Side-chain swaps in a minibinder against a Providencia MEKHLA domain

The target is a MEKHLA domain-containing protein from Providencia, possibly just one domain of it. Its site combines helices, strands and loops, with prolines and aromatic rings alongside polar and acidic groups. All structures and binding effects here are computed, not measured.

Target sequence: MKIFLERDLLKKIDMCFMRLNNSPLPVPDDIDDRYLWLHECAPYAIVAHDALLDPYFIYANQTALTCFKYSREEFLQMRSRFSAIYGERAERQRLLDDVHHNGIVYDYSGIRIDKMKMPFTIYDGIVWQLTDERYGSHENTWGQAACFYYQLNDKVSV

Starting binder, 66 residues: MPADRAEFYRAFGRLFRANPNSPAFRRYRRALRRRGGRGNRRFRFRDRFYLLQELYWELYRRLLRR

Backbone model:
């Protein structure tokens, strides 16, 4: 088993997804170390941000770092709202509010920007709430996560 | 060149990141559109993942040919 710092955080992210989706994030059956595969090998991006008023990213897998074009260190110092173009920040915020109320949202798509301010499209996205499940007491929300595929596109002419 | 499915799956993310606009991913998007267009919004991400995986695996096998 390969050790990486984000393993325990990724496990918590996946457990939240399993609770809300009724199955964990998909990994091929032939893979021995599911969390290493999710972190380094998954073709879909996985990201998460904290629950602060203006959240910072707290997790990214390799596909996320590749599509946003940040180093891991850079990405984890970035406020999550800066990954959206100016015209989509309000729509992004409505999505996050919807996730807060409903727990999980499917079929998310949109335009994001990379470090070079170049747009790309995300599709087949899922966004979910990160909570400490203390059934019978109260929930403690510590962030939100998303997974998605991305597609490179020509810059829209706007 | 990975010769089995397990080795392919370990390379899958690298292959996607090298060409996210590949024909296999375009086929996946078309297949999702057909299945999701009738209120199947909760169609599981896992099922969509396996569809993409099979389409891309088939393309990869054709490139190897041997």
């Amino acid at each position: 088993m390969k050790i990486f710092l984000e393993r325990d955080l990724l496990k918590k992210i996946d457990m939240c997804f399993m609770r809300l989706n009724n199955s964990p994030l998909p990994v091929p059956d032939d893979i021995d170390d599911r969390y290493l595969w999710l972190h380094e090998c998954a073709p879909y991006a996985i990201v998460a941000h904290d629950a602060l008023l203006d959240p910072y990213f707290i997790y990214a897998n390799q596909t996320a770092l590749t599509c946003f074009k940040y180093s891991r260190e850079e990405f984890l110092q970035m406020r999550s709202r800066f990954s959206a173009i100016y015209g989509e920040r309000a729509e992004r915020q409505r999505l996050l509010d919807d996730v807060h109320h409903n727990g999980i949202v499917y079929d998310y798509s949109g335009i994001r920007i990379d470090k070079m301010k170049m747009p790309f499209t995300i599709y087949d996205g899922i966004v979910w709430q990160l909570t400490d499940e203390r059934y019978g007491s109260h929930e403690n929300t510590w962030g939100q996560a998303a997974c998605f595929y991305y597609q490179l596109n020509d810059k829209v002419s706007v | 060149m990975p010769a089995d499915r397990a080795e392919f799956y370990r390379a899958f993310g690298r292959l996607f990141r090298a060409n996210p606009n590949s024909p296999a991913f375009r086929r996946y998007r078309r297949a999702l559109r057909r299945r999701g267009g009738r209120g199947n919004r909760r169609f599981r991400f896992r099922d969509r993942f396996y569809l993409l995986q099979e389409l891309y695996w088939e393309l990869y096998r054709r490139l190897l040919r041997r």

The binder meets the site with three helices and a loop. Each mutant is made from the template, the best design so far, and compared with it. Swaps always refer to binder residues.

1. The predicted outcome of p.Arg10His, p.Arg41Tyr and p.Phe49Glu is a loss of binding, with no reliable pose. Both arginines only graze the target, but Phe49, in helix 3, rests against target Pro26, Pro28, Trp37, Pro43 and Tyr44. A charge among those rings is the likeliest problem, though it is not tested alone.

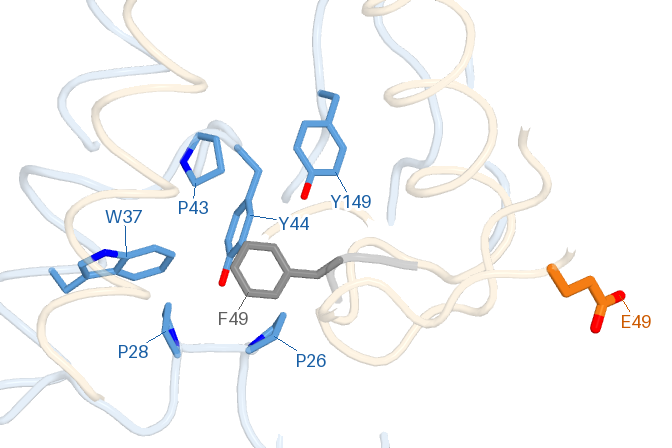
The p.Phe49Glu swap, overlaid on the earlier pose near target Pro26, Trp37 and Tyr44, with the old side chain gray, the new orange and target residues blue. Each close-up shows one of several predicted models, with close polar atoms joined by dashes; a bond that most other predictions lack is treated as absent in the text.

2. With p.Asn21Ile and p.Gln53Phe, predicted binding stays about the same. Loop residue Asn21 hydrogen-bonds to the backbone of target Leu152, which isoleucine merely brushes. In helix 3, Phe53 loses glutamine's faint contact with target Pro28. Other contacts come and go, perhaps balancing out.

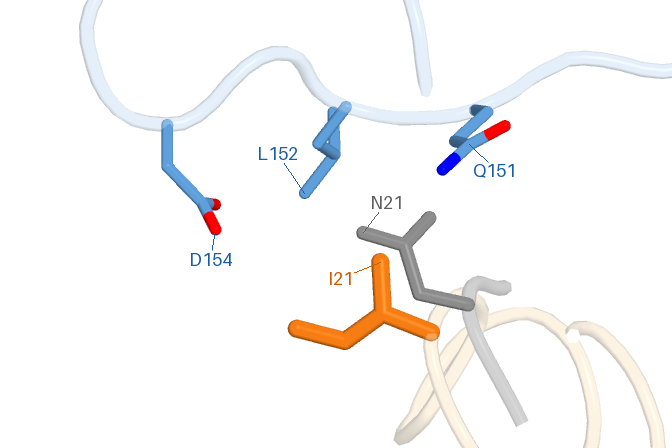
The p.Asn21Ile swap beside target Gln151, Leu152 and Asp154.

3. The model says p.Asn21Thr with p.Phe45Val weakens the interface, and it cannot place the binder with confidence. Phe45, in helix 3, lies against target Pro26, Tyr44, Ile126, Cys147 and Tyr149. Valine probably underfills that space, although the loop swap may contribute.

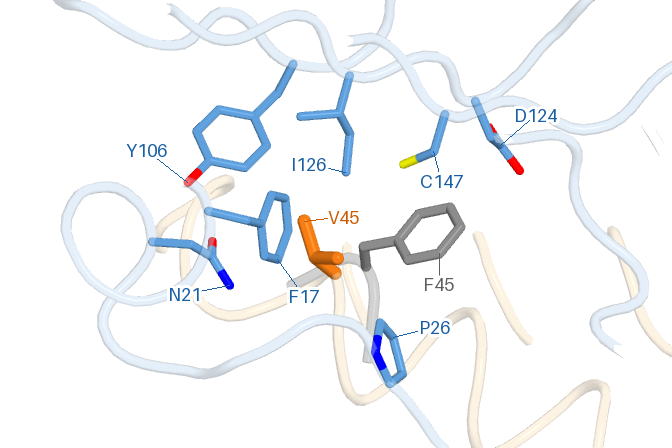
The p.Phe45Val swap near target Pro26, Ile126 and Cys147.

4. If p.Arg5Lys, p.Phe16Val and p.Arg29Ile were made, binding would probably be compromised. The pose becomes uncertain. Arg5 is peripheral, but Phe16 in helix 1 covers target Pro43, Thr63, Tyr149 and Tyr150, and Arg29 in helix 2 hydrogen-bonds to target Gln151. Losing either the ring or that bond could be responsible.

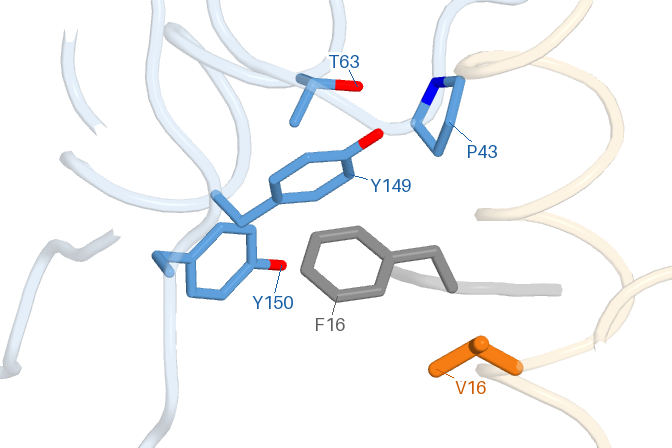
The p.Phe16Val swap, overlaid on the earlier pose near target Pro43, Tyr149 and Tyr150.

5. In this binder, p.Arg46Gly reduces predicted binding and leaves no dependable pose. Arg46 leans on target Pro26. Glycine removes that contact and may also loosen helix 3, which carries Phe45 and Phe49.

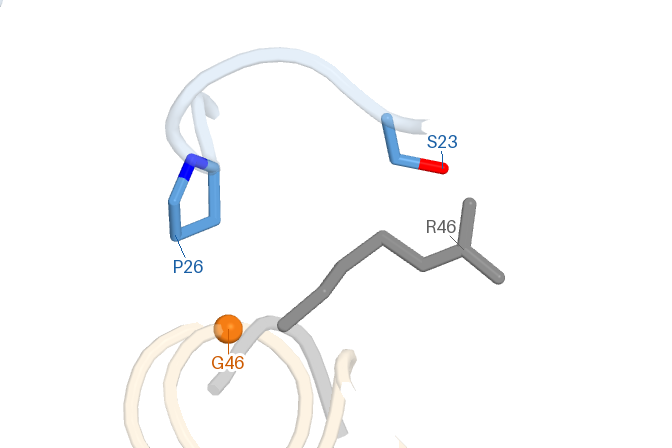
The p.Arg46Gly swap beside target Ser23 and Pro26.

6. The computed outcome of p.Phe12Leu is weaker binding, again without a settled pose. Phe12, in helix 1, sits against target Pro43. Leucine is also hydrophobic, so the flat aromatic face, a good partner for proline, seems to matter.

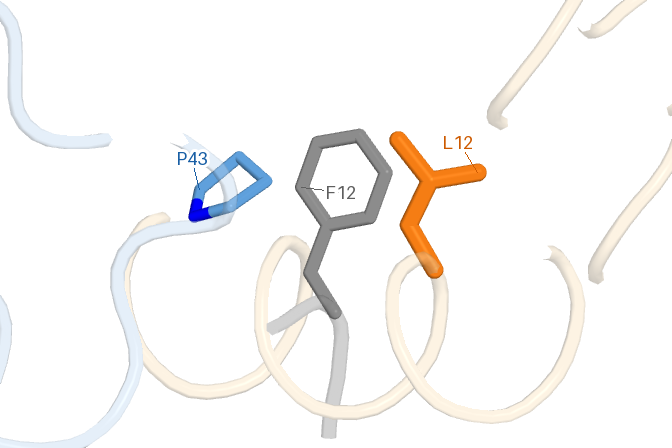
The p.Phe12Leu swap, overlaid on the earlier pose beside target Pro43.

7. With p.Tyr28Phe, predicted binding goes up. This helix 2 ring stays against target Tyr123 and Tyr149 but gives up its hydrogen bond to target Asp124. Perhaps that bond does not repay the cost of stripping water from the partners. This mutant becomes the template.

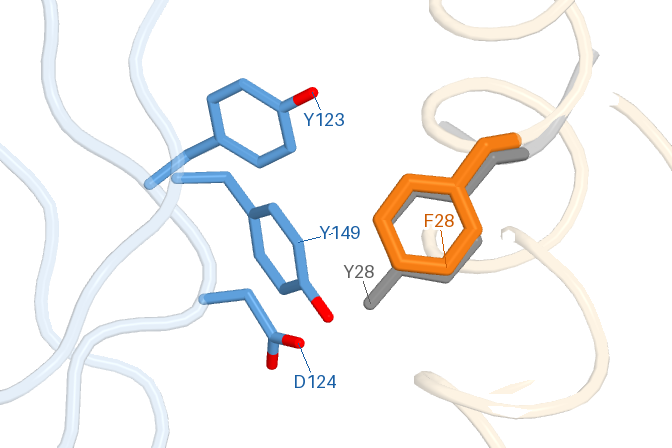
The p.Tyr28Phe swap near target Tyr123, Asp124 and Tyr149.

8. The model says p.Ala11Ser leaves the interface about as strong. Neither residue at this helix 1 position holds a contact with the target. A few contacts appear elsewhere without a net benefit, and the template keeps alanine.

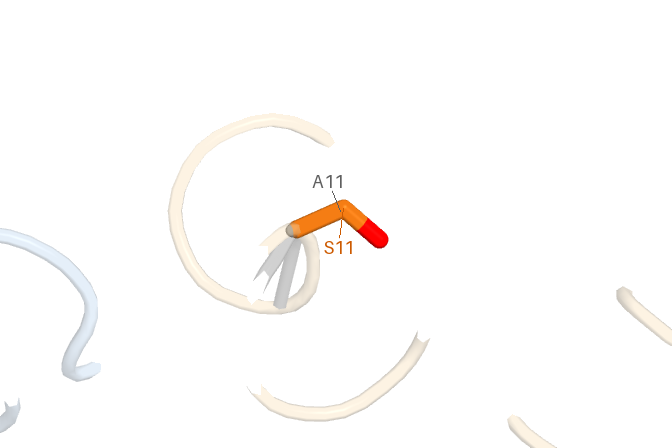
The p.Ala11Ser swap, with no target residue close enough to draw.

9. If p.Tyr9Val, p.Phe16Gln and p.Asn21Gln were made, binding would probably be severely compromised. No credible pose remains. In the template, Tyr9 of helix 1 lies on target Pro28 and Asp30, Phe16 on target Pro43 and Tyr150, and Asn21 bonds to target Leu152 and Asp154. Losing the Phe16 ring is a suspect, as in mutant 4, but neither mutant isolates it.

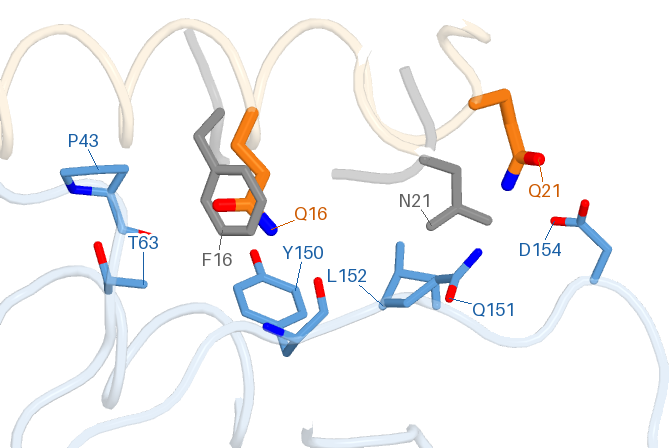
The p.Phe16Gln and p.Asn21Gln swaps, overlaid on the earlier pose near target Pro43, Tyr150 and Leu152.

10. In this binder, p.Phe45Trp reduces computed binding, and the placement becomes unreliable. Tryptophan is aromatic but may be too bulky for the space by target Pro26, Ile126 and Cys147. With the valine result, this suggests a pocket sized for phenylalanine.

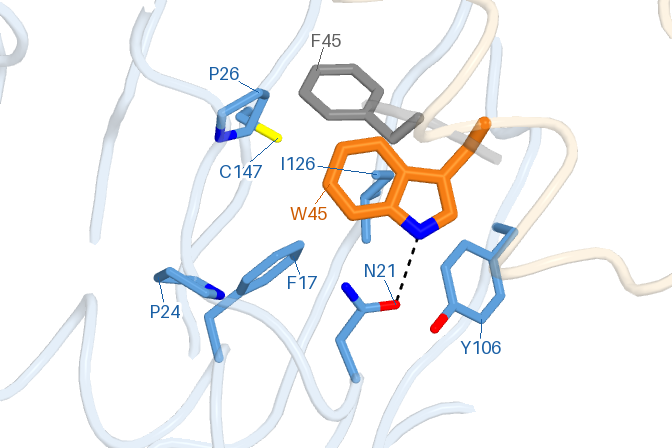
The p.Phe45Trp swap near target Pro26, Ile126 and Cys147.

11. The predicted outcome of p.Asn21Thr and p.Leu52Phe is a gain in binding. Thr21 drops the bonds to target Leu152 and Asp154, while position 52, in helix 3, moves from target Tyr149 to Pro43. The pose shifts: helix 1 loses its backbone bonds to target Trp37 and Cys41, and binder Arg10 forms a salt bridge with target Asp32. Ring-on-proline packing may help, but the credit cannot be divided. Both swaps enter the template.

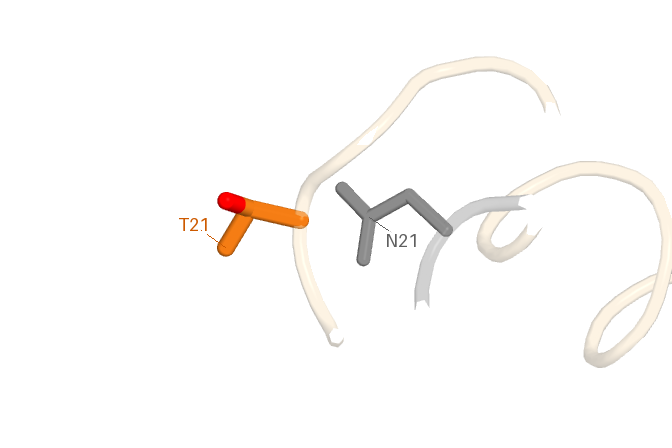
The p.Asn21Thr swap, with the old binder overlaid on the new pose and no target residue close enough to draw.

12. With p.Tyr9Ser and p.Phe28Tyr, predicted binding falls steeply, and no pose is convincing. Serine removes the ring lying on target Pro28. Tyrosine restores the hydroxyl dropped in mutant 7, although Phe28 now has no lasting target contact. The contacts do not tell us which swap costs more.

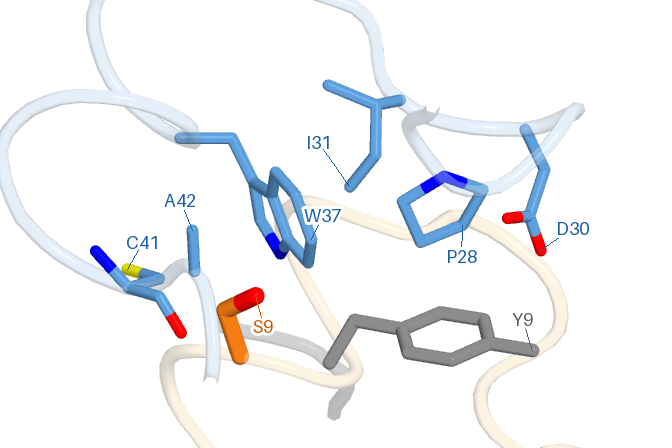
The p.Tyr9Ser swap, overlaid on the earlier pose near target Pro28, Asp30 and Trp37.

13. The model says p.Tyr9Ser, p.Ser22Gly and p.Leu63Arg together strengthen the interface. Ser9 keeps contact with target Pro28 and gains hydrogen bonds to target Asp30 and, through backbone, Trp37. Binder Gly13 regains its backbone bond to target Cys41, and Phe16 returns to target Pro43, while the Arg10 salt bridge goes. A small residue may let helix 1 seat closely, though positions 22 (loop) and 63 (helix 3), off the target before and after, could help indirectly. All three carry forward, and suspicion for mutant 12 falls on Tyr28.

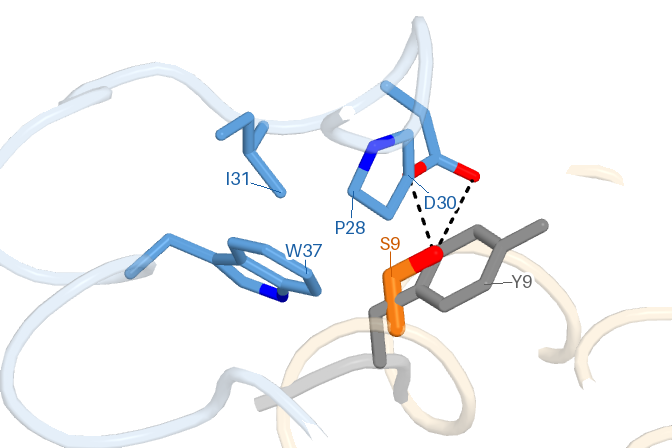
The p.Tyr9Ser swap near target Pro28, Asp30 and Trp37.

14. If p.Ser9Trp were made, binding would probably be badly compromised. Tryptophan touches target Pro28 and Trp37 but loses serine's hydrogen bonds. The pose shifts, taking binder Phe12 and Phe16 off target Pro43 and breaking the Gly13 backbone bond. Tyrosine was accommodated here, but the larger indole seems to displace helix 1.

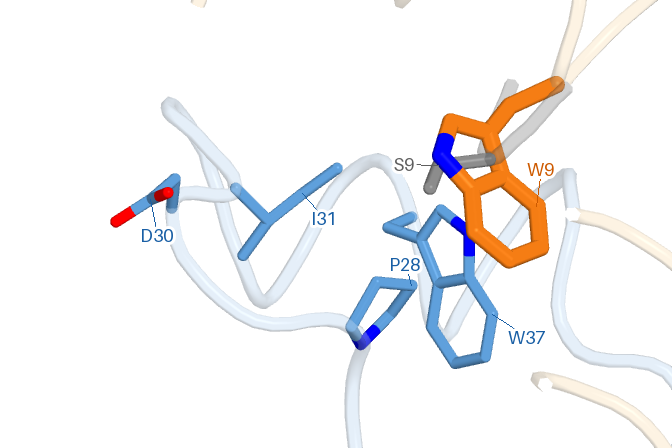
The p.Ser9Trp swap near target Pro28, Asp30 and Trp37.

15. In this binder, p.Phe28Tyr with p.Arg42Ala sharply reduces predicted binding. Tyr28 recovers its bond to target Asp124, but alanine in helix 3 loses arginine's contact with target Tyr106 and its bond to the backbone of target Asn21. Binder Phe45 also loses a backbone bond to target Tyr149. Either swap may be responsible, though Tyr28 again accompanies a decline.

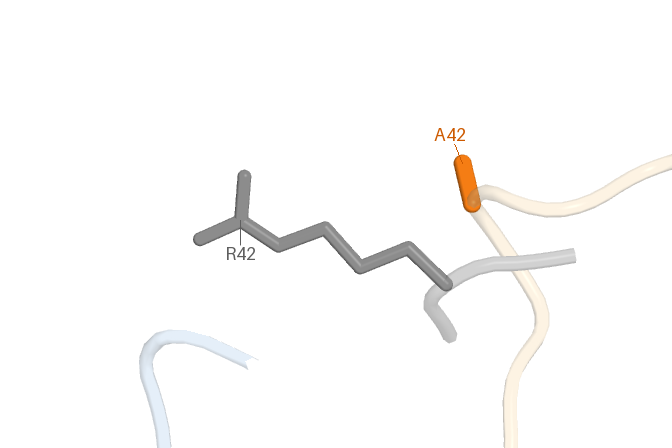
The p.Arg42Ala swap, with the old binder overlaid on the new pose and no target residue close enough to draw.

16. The computed outcome of p.Phe12Met, p.Arg17Phe and p.Arg26His is a large loss of binding. Met12 leaves target Pro43. Next along helix 1, Arg17 lies against target Gln62, Thr63 and Thr66, bonding to Thr63, whereas Phe17 ends up on target Pro43 and Tyr149 in a shifted pose. Position 26, in helix 2, stays off the target. Plausibly the new ring takes over the vacated proline and pulls the helix out of register.

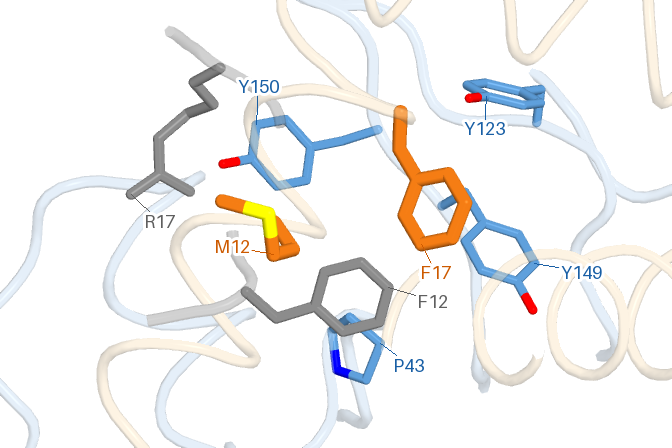
The p.Arg17Phe and p.Phe12Met swaps near target Pro43 and Tyr149, with the old binder overlaid on the new pose.

17. With p.Pro20Asp, predicted binding drops markedly. Loop residue Pro20 nestles against target Tyr150 and Leu152, while aspartate only skims Tyr150. Binder Phe16 and Arg17 lose contacts too. Proline probably supplies both a nonpolar surface and the stiffness that positions its neighbours.

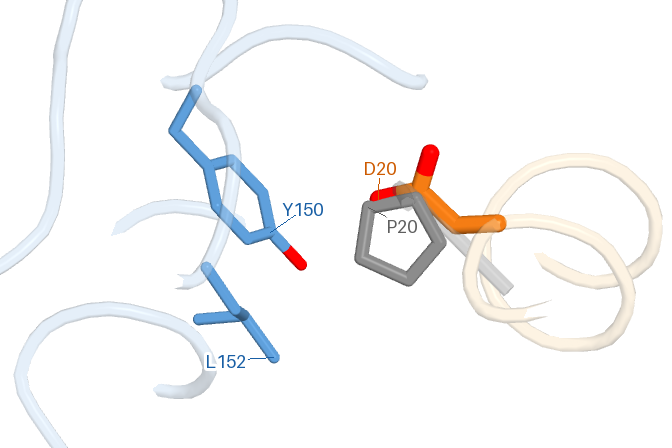
The p.Pro20Asp swap beside target Tyr150 and Leu152.

The best design is mutant 13, carrying p.Tyr9Ser, p.Asn21Thr, p.Ser22Gly, p.Tyr28Phe, p.Leu52Phe and p.Leu63Arg. It is predicted to bind far better than the start, with a confidently modelled interface.

Final sequence: MPADRAEFSRAFGRLFRANPTGPAFRRFRRALRRRGGRGNRRFRFRDRFYLFQELYWELYRRRLRR

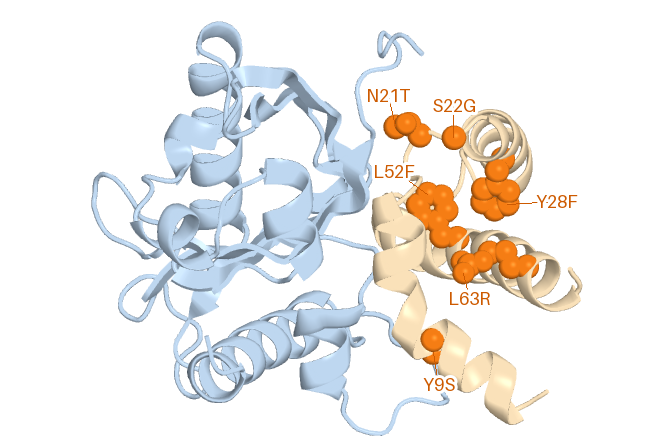
The final complex, with the target pale blue, the binder pale orange and side chains that differ from the start as orange spheres.

For this target, the predictions favor phenylalanines on its prolines and nonpolar patches: binder Phe12 and Phe16 on target Pro43, Phe45 by target Ile126 and Cys147, and Phe49 by target Pro28 and Trp37. Binder Phe52 finishes on target Tyr149, and Pro20 suits target Tyr150 and Leu152. Around this core they favor a small polar binder Ser9 near target Asp30, and arginines at 17, 29 and 42 for hydrogen bonds and at 44 and 48 for salt bridges to target Asp107 and Asp124. Several of these preferences rest only on contacts or combined swaps.

The predictions argue against tryptophan at binder positions 9 or 45, leucine at 12, aspartate at 20, glycine at 46 and tyrosine at 28, despite its hydrogen bond. Less certainly, they disfavor shrinking the rings at 16 and 45 or putting a charge at 49.